# Tuning an antibody Fv against an ArnR1-like winged helix-turn-helix domain

The most distinctive residue of this site is a glutamate that sits in a helix, with an aspartate right beside it and another glutamate a turn away. The target is an ArnR1-like winged helix-turn-helix domain-containing protein, possibly just one domain of it, and the binder is an antibody Fv.

Target sequence: MLTELDKAVLFTIYKRANKSKKAHFSIEFICKGFPTNQHGFIKRSVEKLRKIGLLYIKPHPSGRSYGLTDEGWELARKLEEKCKTKL

Starting Fv: VH: EVQLVESGAEVKKPGSSVKVSCMASGGTFSDYRYSWVRQAPGQGLEWMGGIVPILGTANYAQKFQGRVTITADASTSTVYMELSSLRSEDTAVYYCARSLDGDGRGGNKHGMAVWGQGTTVTVSS VL: QSALTQPASLSGSPGQSITISCSGSSSDVGRLDYVSWYQQHPGKAPKLIIYDVSKRPSGVSDRLSGSKSGTTASLTISGLQAEDEADYYCSSKAKSFIIVFGGGTKLTVL

All structures and binding effects here come from a model's predictions, and none is measured. Binder residues carry H: or L: for the heavy or light chain and are numbered sequentially along each, while target residues have no prefix. Each step tests a swap on the template, meaning the best design so far.

That glutamate is E71, and its acidic neighbors are D70 and E74. The light chain starts out facing them, with salt bridges from L:R31 to D70 and from L:K93 to D70 and E71. The heavy chain's CDR-H2 lies against M1, L2, K48, I52 and L54.

## Step 1: H:G104Q

G to Q at position H:104 leaves the ranking about level. This CDR-H3 glycine only grazes R50 and I57. The model cannot place the variant reliably, so there are no new contacts to interpret, and the template stays.

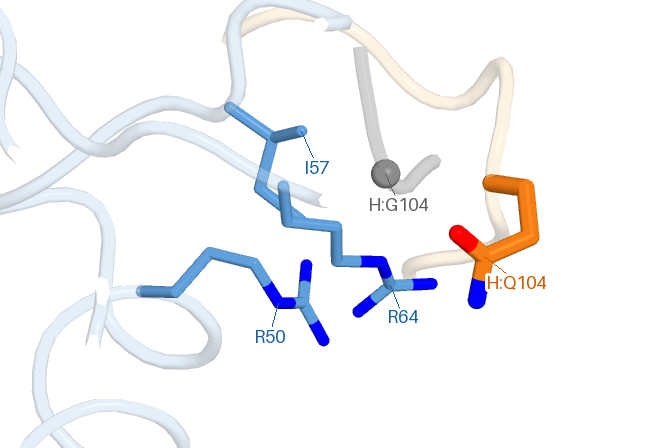
H:G104Q laid onto the earlier pose near R50, I57 and R64, with the old side chain gray, the new one orange and target residues blue. Throughout, dashed lines are the polar contacts of just the one model drawn; the text follows the consensus of the predictions, so the two can differ.

## Step 2: H:R33W

R to W at position H:33 is predicted to improve binding. The CDR-H1 arginine hardly reaches E71, whereas tryptophan rests against it and hydrogen-bonds to the backbone of I52. A broad ring with an NH donor seems to suit this spot better than a flexible charge.

CDR-H3 gains contacts too: H:R105 meets P59, H:K109 meets I52, and H:H110 hydrogen-bonds to E71. L:F97 loses touch with E74. The variant becomes the template.

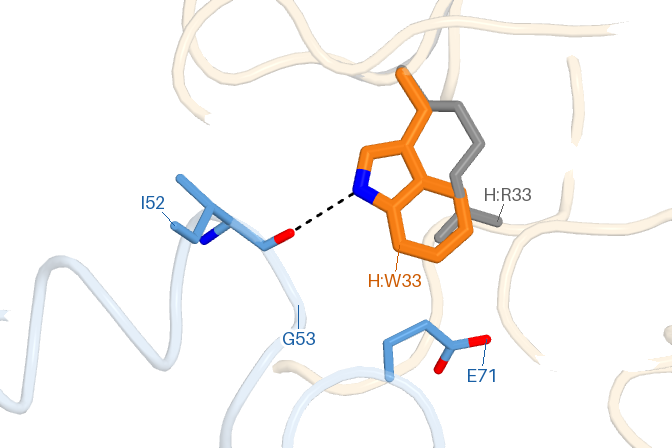
H:R33W beside I52, G53 and E71.

## Step 3: L:K93L

With K to L at position L:93, the design ranks far lower. The CDR-L3 lysine lies against D70 and forms a salt bridge with it, while the leucine variant has no dependable pose. Removing a positive charge from an acidic patch is the likely cost. Lysine stays.

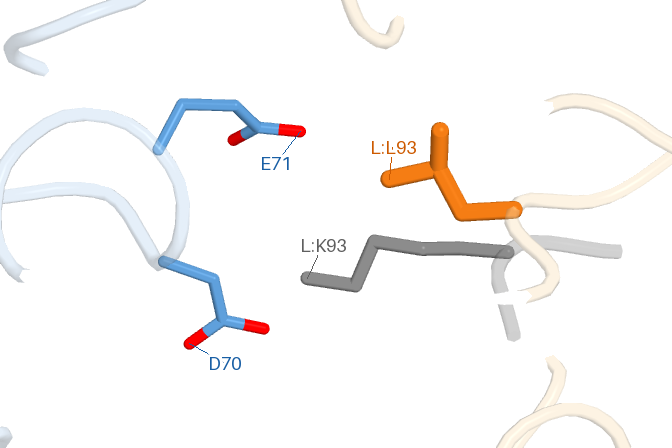
L:K93L with D70 and E71.

## Step 4: H:G106N

G to N at position H:106 scores about even with the template. The CDR-H3 glycine brushes the strand residues L55 and Y56, and asparagine just as lightly brushes Y56 and I57. Its amide finds no steady partner, and the swap is not kept.

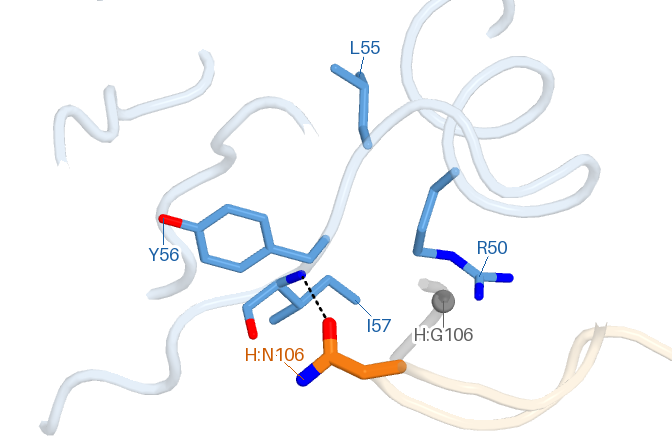
H:G106N near R50, L55, Y56 and I57.

## Step 5: L:K93H

K to H at position L:93 underperforms in silico. Histidine still touches D70 and hydrogen-bonds to E71, but the salt bridge to D70 is gone. H:K109 pairs with E71 and gives up K51 and I52, and H:W33 loses its bond to the I52 backbone.

Histidine is polar but mostly uncharged at neutral pH, which may explain why it fares worse than lysine yet better than leucine. The template keeps lysine.

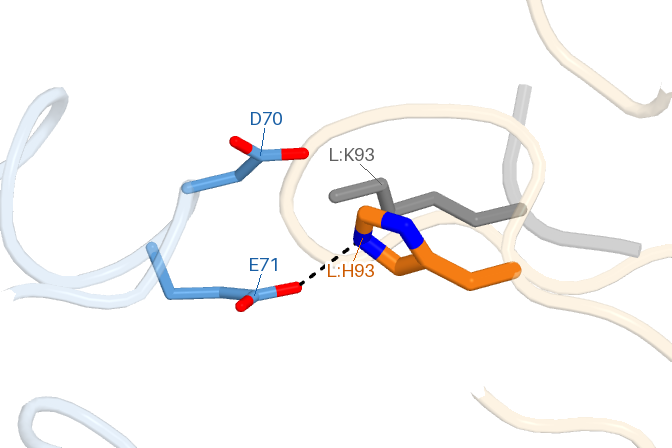
L:K93H next to D70 and E71.

## Step 6: H:W33N

After W to N at position H:33, the modelled interaction gets much weaker. Tryptophan bonds to the I52 backbone and leans on E71, but with asparagine the model settles on no clear arrangement. The amide can donate a hydrogen bond, yet probably lacks the reach and surface to do both jobs. Tryptophan remains.

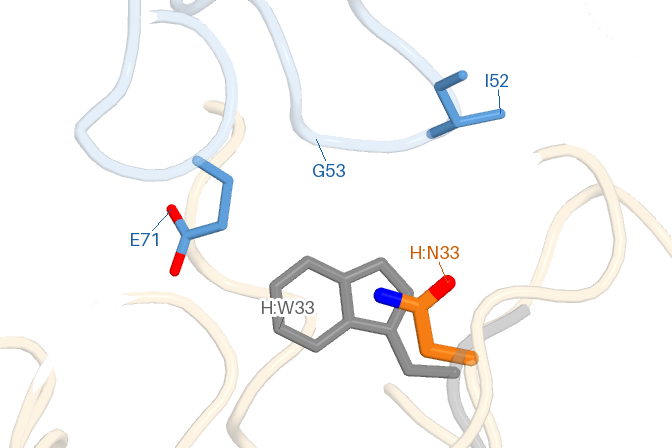
H:W33N shown with I52, G53 and E71.

## Step 7: L:S96I

S to I at position L:96 scores far below the template. This CDR-L3 serine sits against E71 and E74 and hydrogen-bonds to the D70 backbone. The isoleucine variant has no trustworthy pose, so the cause is uncertain, though a bulky branched side chain may fit poorly so close to the helix. The swap is dropped.

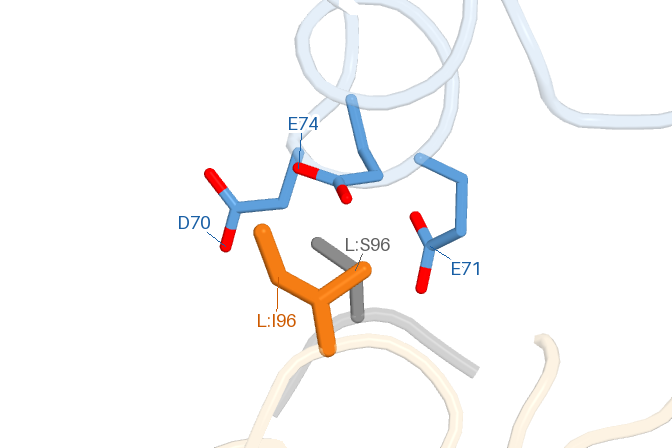
L:S96I beside D70, E71 and E74.

## Step 8: L:F97N

F to N at position L:97 is predicted to impair binding severely. This CDR-L3 phenylalanine rests on E71 and bonds to it through its own backbone. The variant cannot be positioned with confidence. Asparagine has the same backbone groups, so the missing ring is the likelier problem, and phenylalanine stays.

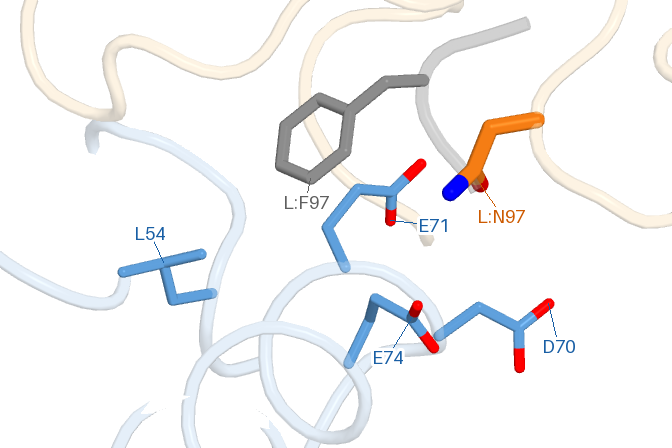
L:F97N among L54, D70, E71 and E74.

## Step 9: H:G111S

G to S at position H:111 makes little difference to the ranking. Neither residue makes lasting contact with the target from this part of CDR-H3. L:K93 sits less snugly against D70, at no evident cost. The template is unchanged.

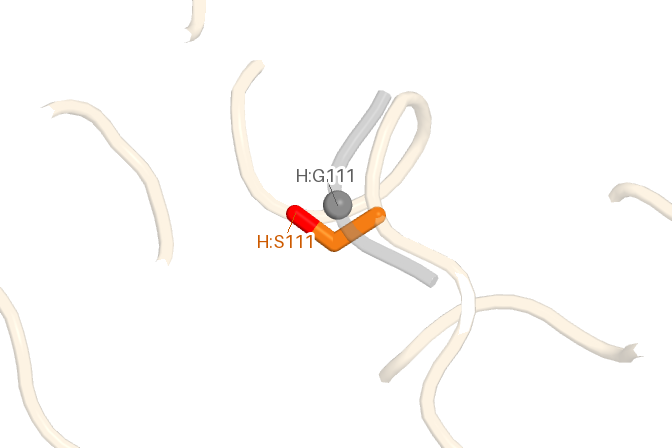
H:G111S, with no target residue close enough to draw.

## Step 10: L:S96P

S to P at position L:96 outperforms the template in silico. Proline gives up serine's hydrogen bond to the D70 backbone and nestles against D70, E71 and E74.

That bond is evidently dispensable, so its loss alone is unlikely to explain the isoleucine result. Proline is compact and restricts the backbone, which may hold CDR-L3 in a shape that fits the helix. It is carried forward.

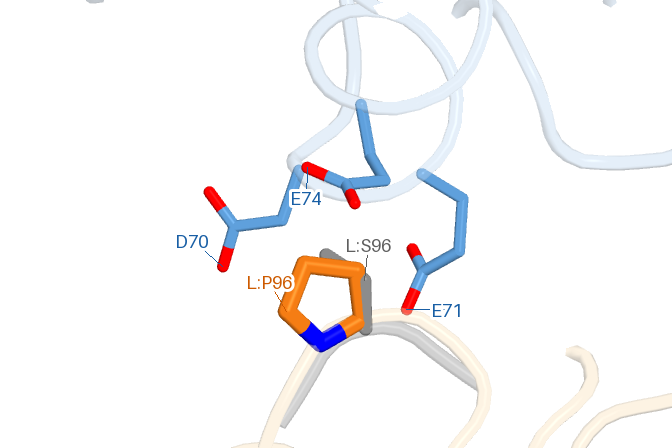
L:S96P against D70, E71 and E74.

## Step 11: H:W33Y

W to Y at position H:33 ranks much lower. Tyrosine holds neither the I52 backbone bond nor the contact with E71. H:G104 also loses a backbone bond to R50. New contacts from H:D31 to I52 and from H:I54 to M1 do not compensate, nor does easing the like-charge approach of L:D33 to D70.

With arginine, asparagine and tyrosine all behind, the indole's particular shape and NH placement appear to matter. Tryptophan stays.

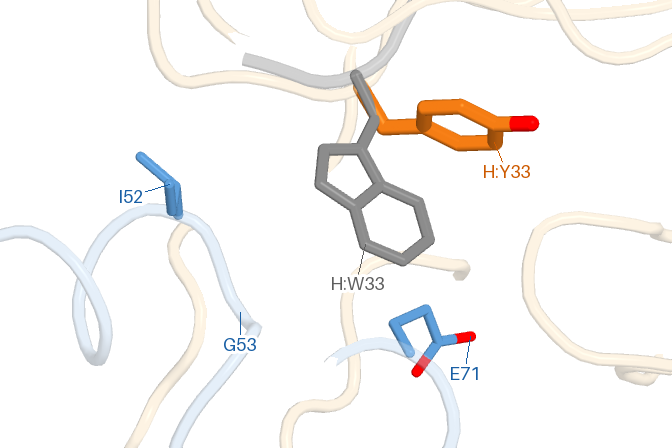
H:W33Y near I52, G53 and E71.

## Step 12: H:I54Y

With I to Y at position H:54, the modelled interaction gets stronger. The CDR-H2 isoleucine touches M1 and I52 and shares a main-chain hydrogen bond with L2. Tyrosine retains these, extends across L2, D6 and K48, and hydrogen-bonds to D6 and the M1 backbone. H:D31 also gains a salt bridge to K48, and H:L55 reaches I52.

A ring with a polar tip plausibly suits this mix of greasy and charged residues. This is the new template.

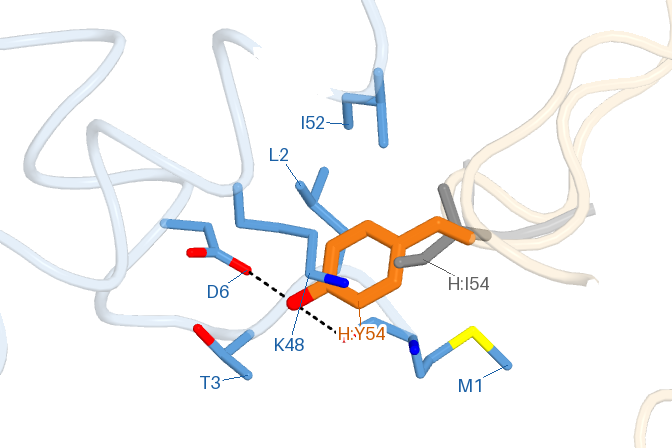
H:I54Y among M1, L2, D6, K48 and I52.

## Step 13: H:G102A

G to A at position H:102 ranks roughly the same. The CDR-H3 glycine has no stable contact, while alanine touches K51. H:L55 reaches L75, and the main-chain bond to I57 passes from H:R105 to H:G104. These shifts bring no net predicted gain, so glycine is retained.

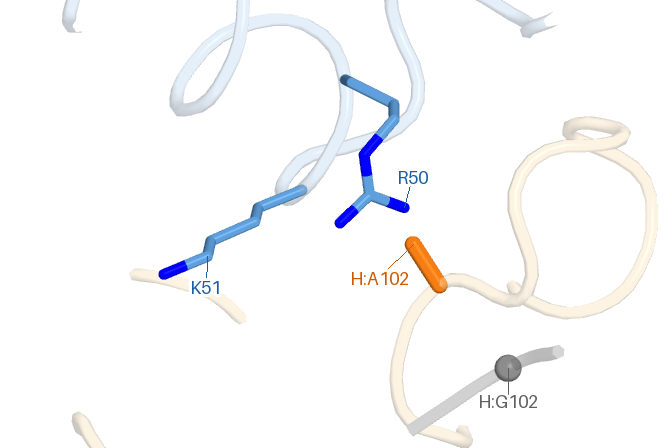
H:G102A near R50 and K51.

## Step 14: H:Y54K

Y to K at position H:54 scores below the template. Lysine preserves the main-chain bond with L2 and still touches M1, K48 and I52. It loses the hydrogen bonds to D6 and M1, and the salt bridge from H:D31 to K48 disappears.

Despite its charge, lysine does not pair with D6, and nearby K48 may repel it. Tyrosine stays.

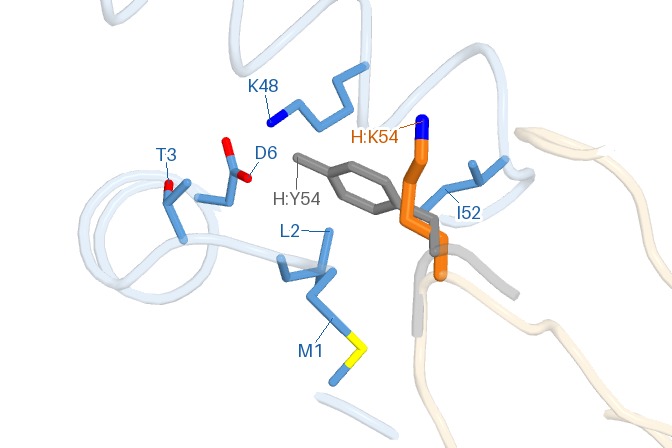
H:Y54K with M1, L2, D6, K48 and I52.

## Step 15: H:G107F

G to F at position H:107 is predicted to impair binding. The CDR-H3 glycine skims L55, Y56 and T69. Phenylalanine instead lies on E71 and makes a backbone hydrogen bond to it, and L:F97 regains E74.

However, H:R105 loses its bond with I57, and H:K109 lets go of K51 and I52. The large ring seems to pull the loop away from more useful contacts, and the swap is discarded.

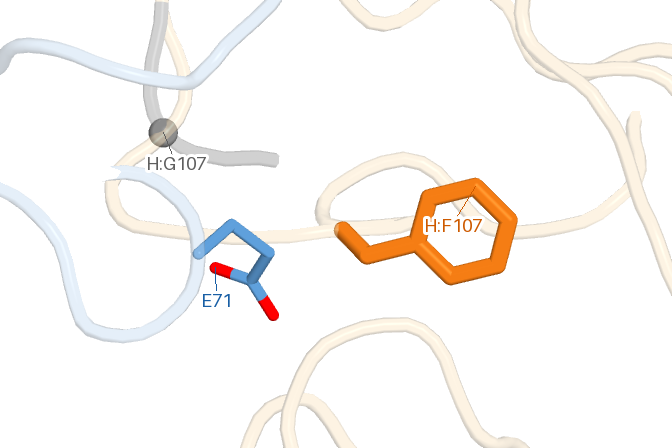
H:G107F beside E71, with the old binder laid onto the new pose.

## Step 16: L:F97Y

F to Y at position L:97 performs about equally in silico. Tyrosine keeps phenylalanine's hold on E71, adds a hydrogen bond to its backbone and touches E74. H:D31 also meets K51. The tie suggests that the shared ring matters more than the hydroxyl, and phenylalanine is retained.

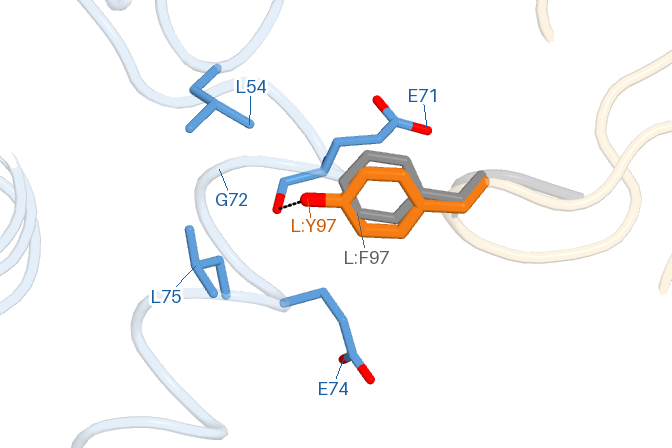
L:F97Y near L54, E71, E74 and L75.

## The resulting design

The best design is the template from step 12, carrying H:R33W, L:S96P and H:I54Y. It ranks far above the start, and its interface is predicted with confidence.

Final Fv: VH: EVQLVESGAEVKKPGSSVKVSCMASGGTFSDYWYSWVRQAPGQGLEWMGGIVPYLGTANYAQKFQGRVTITADASTSTVYMELSSLRSEDTAVYYCARSLDGDGRGGNKHGMAVWGQGTTVTVSS VL: QSALTQPASLSGSPGQSITISCSGSSSDVGRLDYVSWYQQHPGKAPKLIIYDVSKRPSGVSDRLSGSKSGTTASLTISGLQAEDEADYYCSSKAKPFIIVFGGGTKLTVL

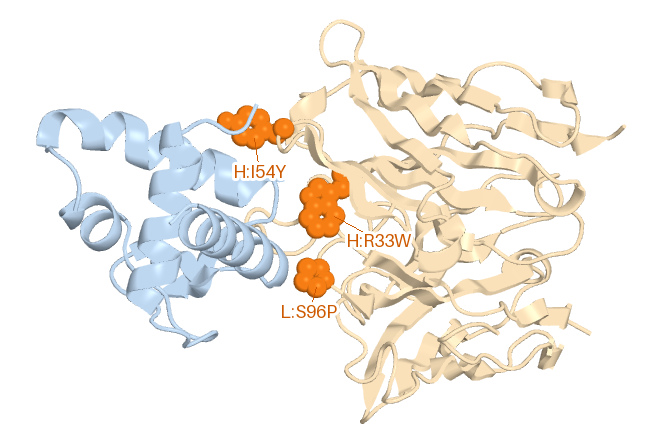
The whole final complex, with the target pale blue, the binder pale orange and the side chains that differ from the start as orange spheres.

## What this target wants

At the acidic helix bearing D70, E71 and E74, the predictions favor a positive lysine at L:93, a compact proline at L:96 and an aromatic ring, F or Y, at L:97. On the heavy chain they favor tryptophan at H:33, spanning I52 and E71, and tyrosine at H:54, covering the N-terminus and bonding to D6.

CDR-H3 supports the modelled interface through H:G104, H:R105, H:K109 and H:H110. The swaps tried at H:102, H:104, H:106 and H:111 offer no predicted advantage.

The predictions argue against losing the charge at L:93, putting isoleucine at L:96 or asparagine at L:97, replacing H:W33 even with tyrosine, and using lysine at H:54. They also disfavor a large ring at H:107, where new contacts come at the expense of the loop's existing grip.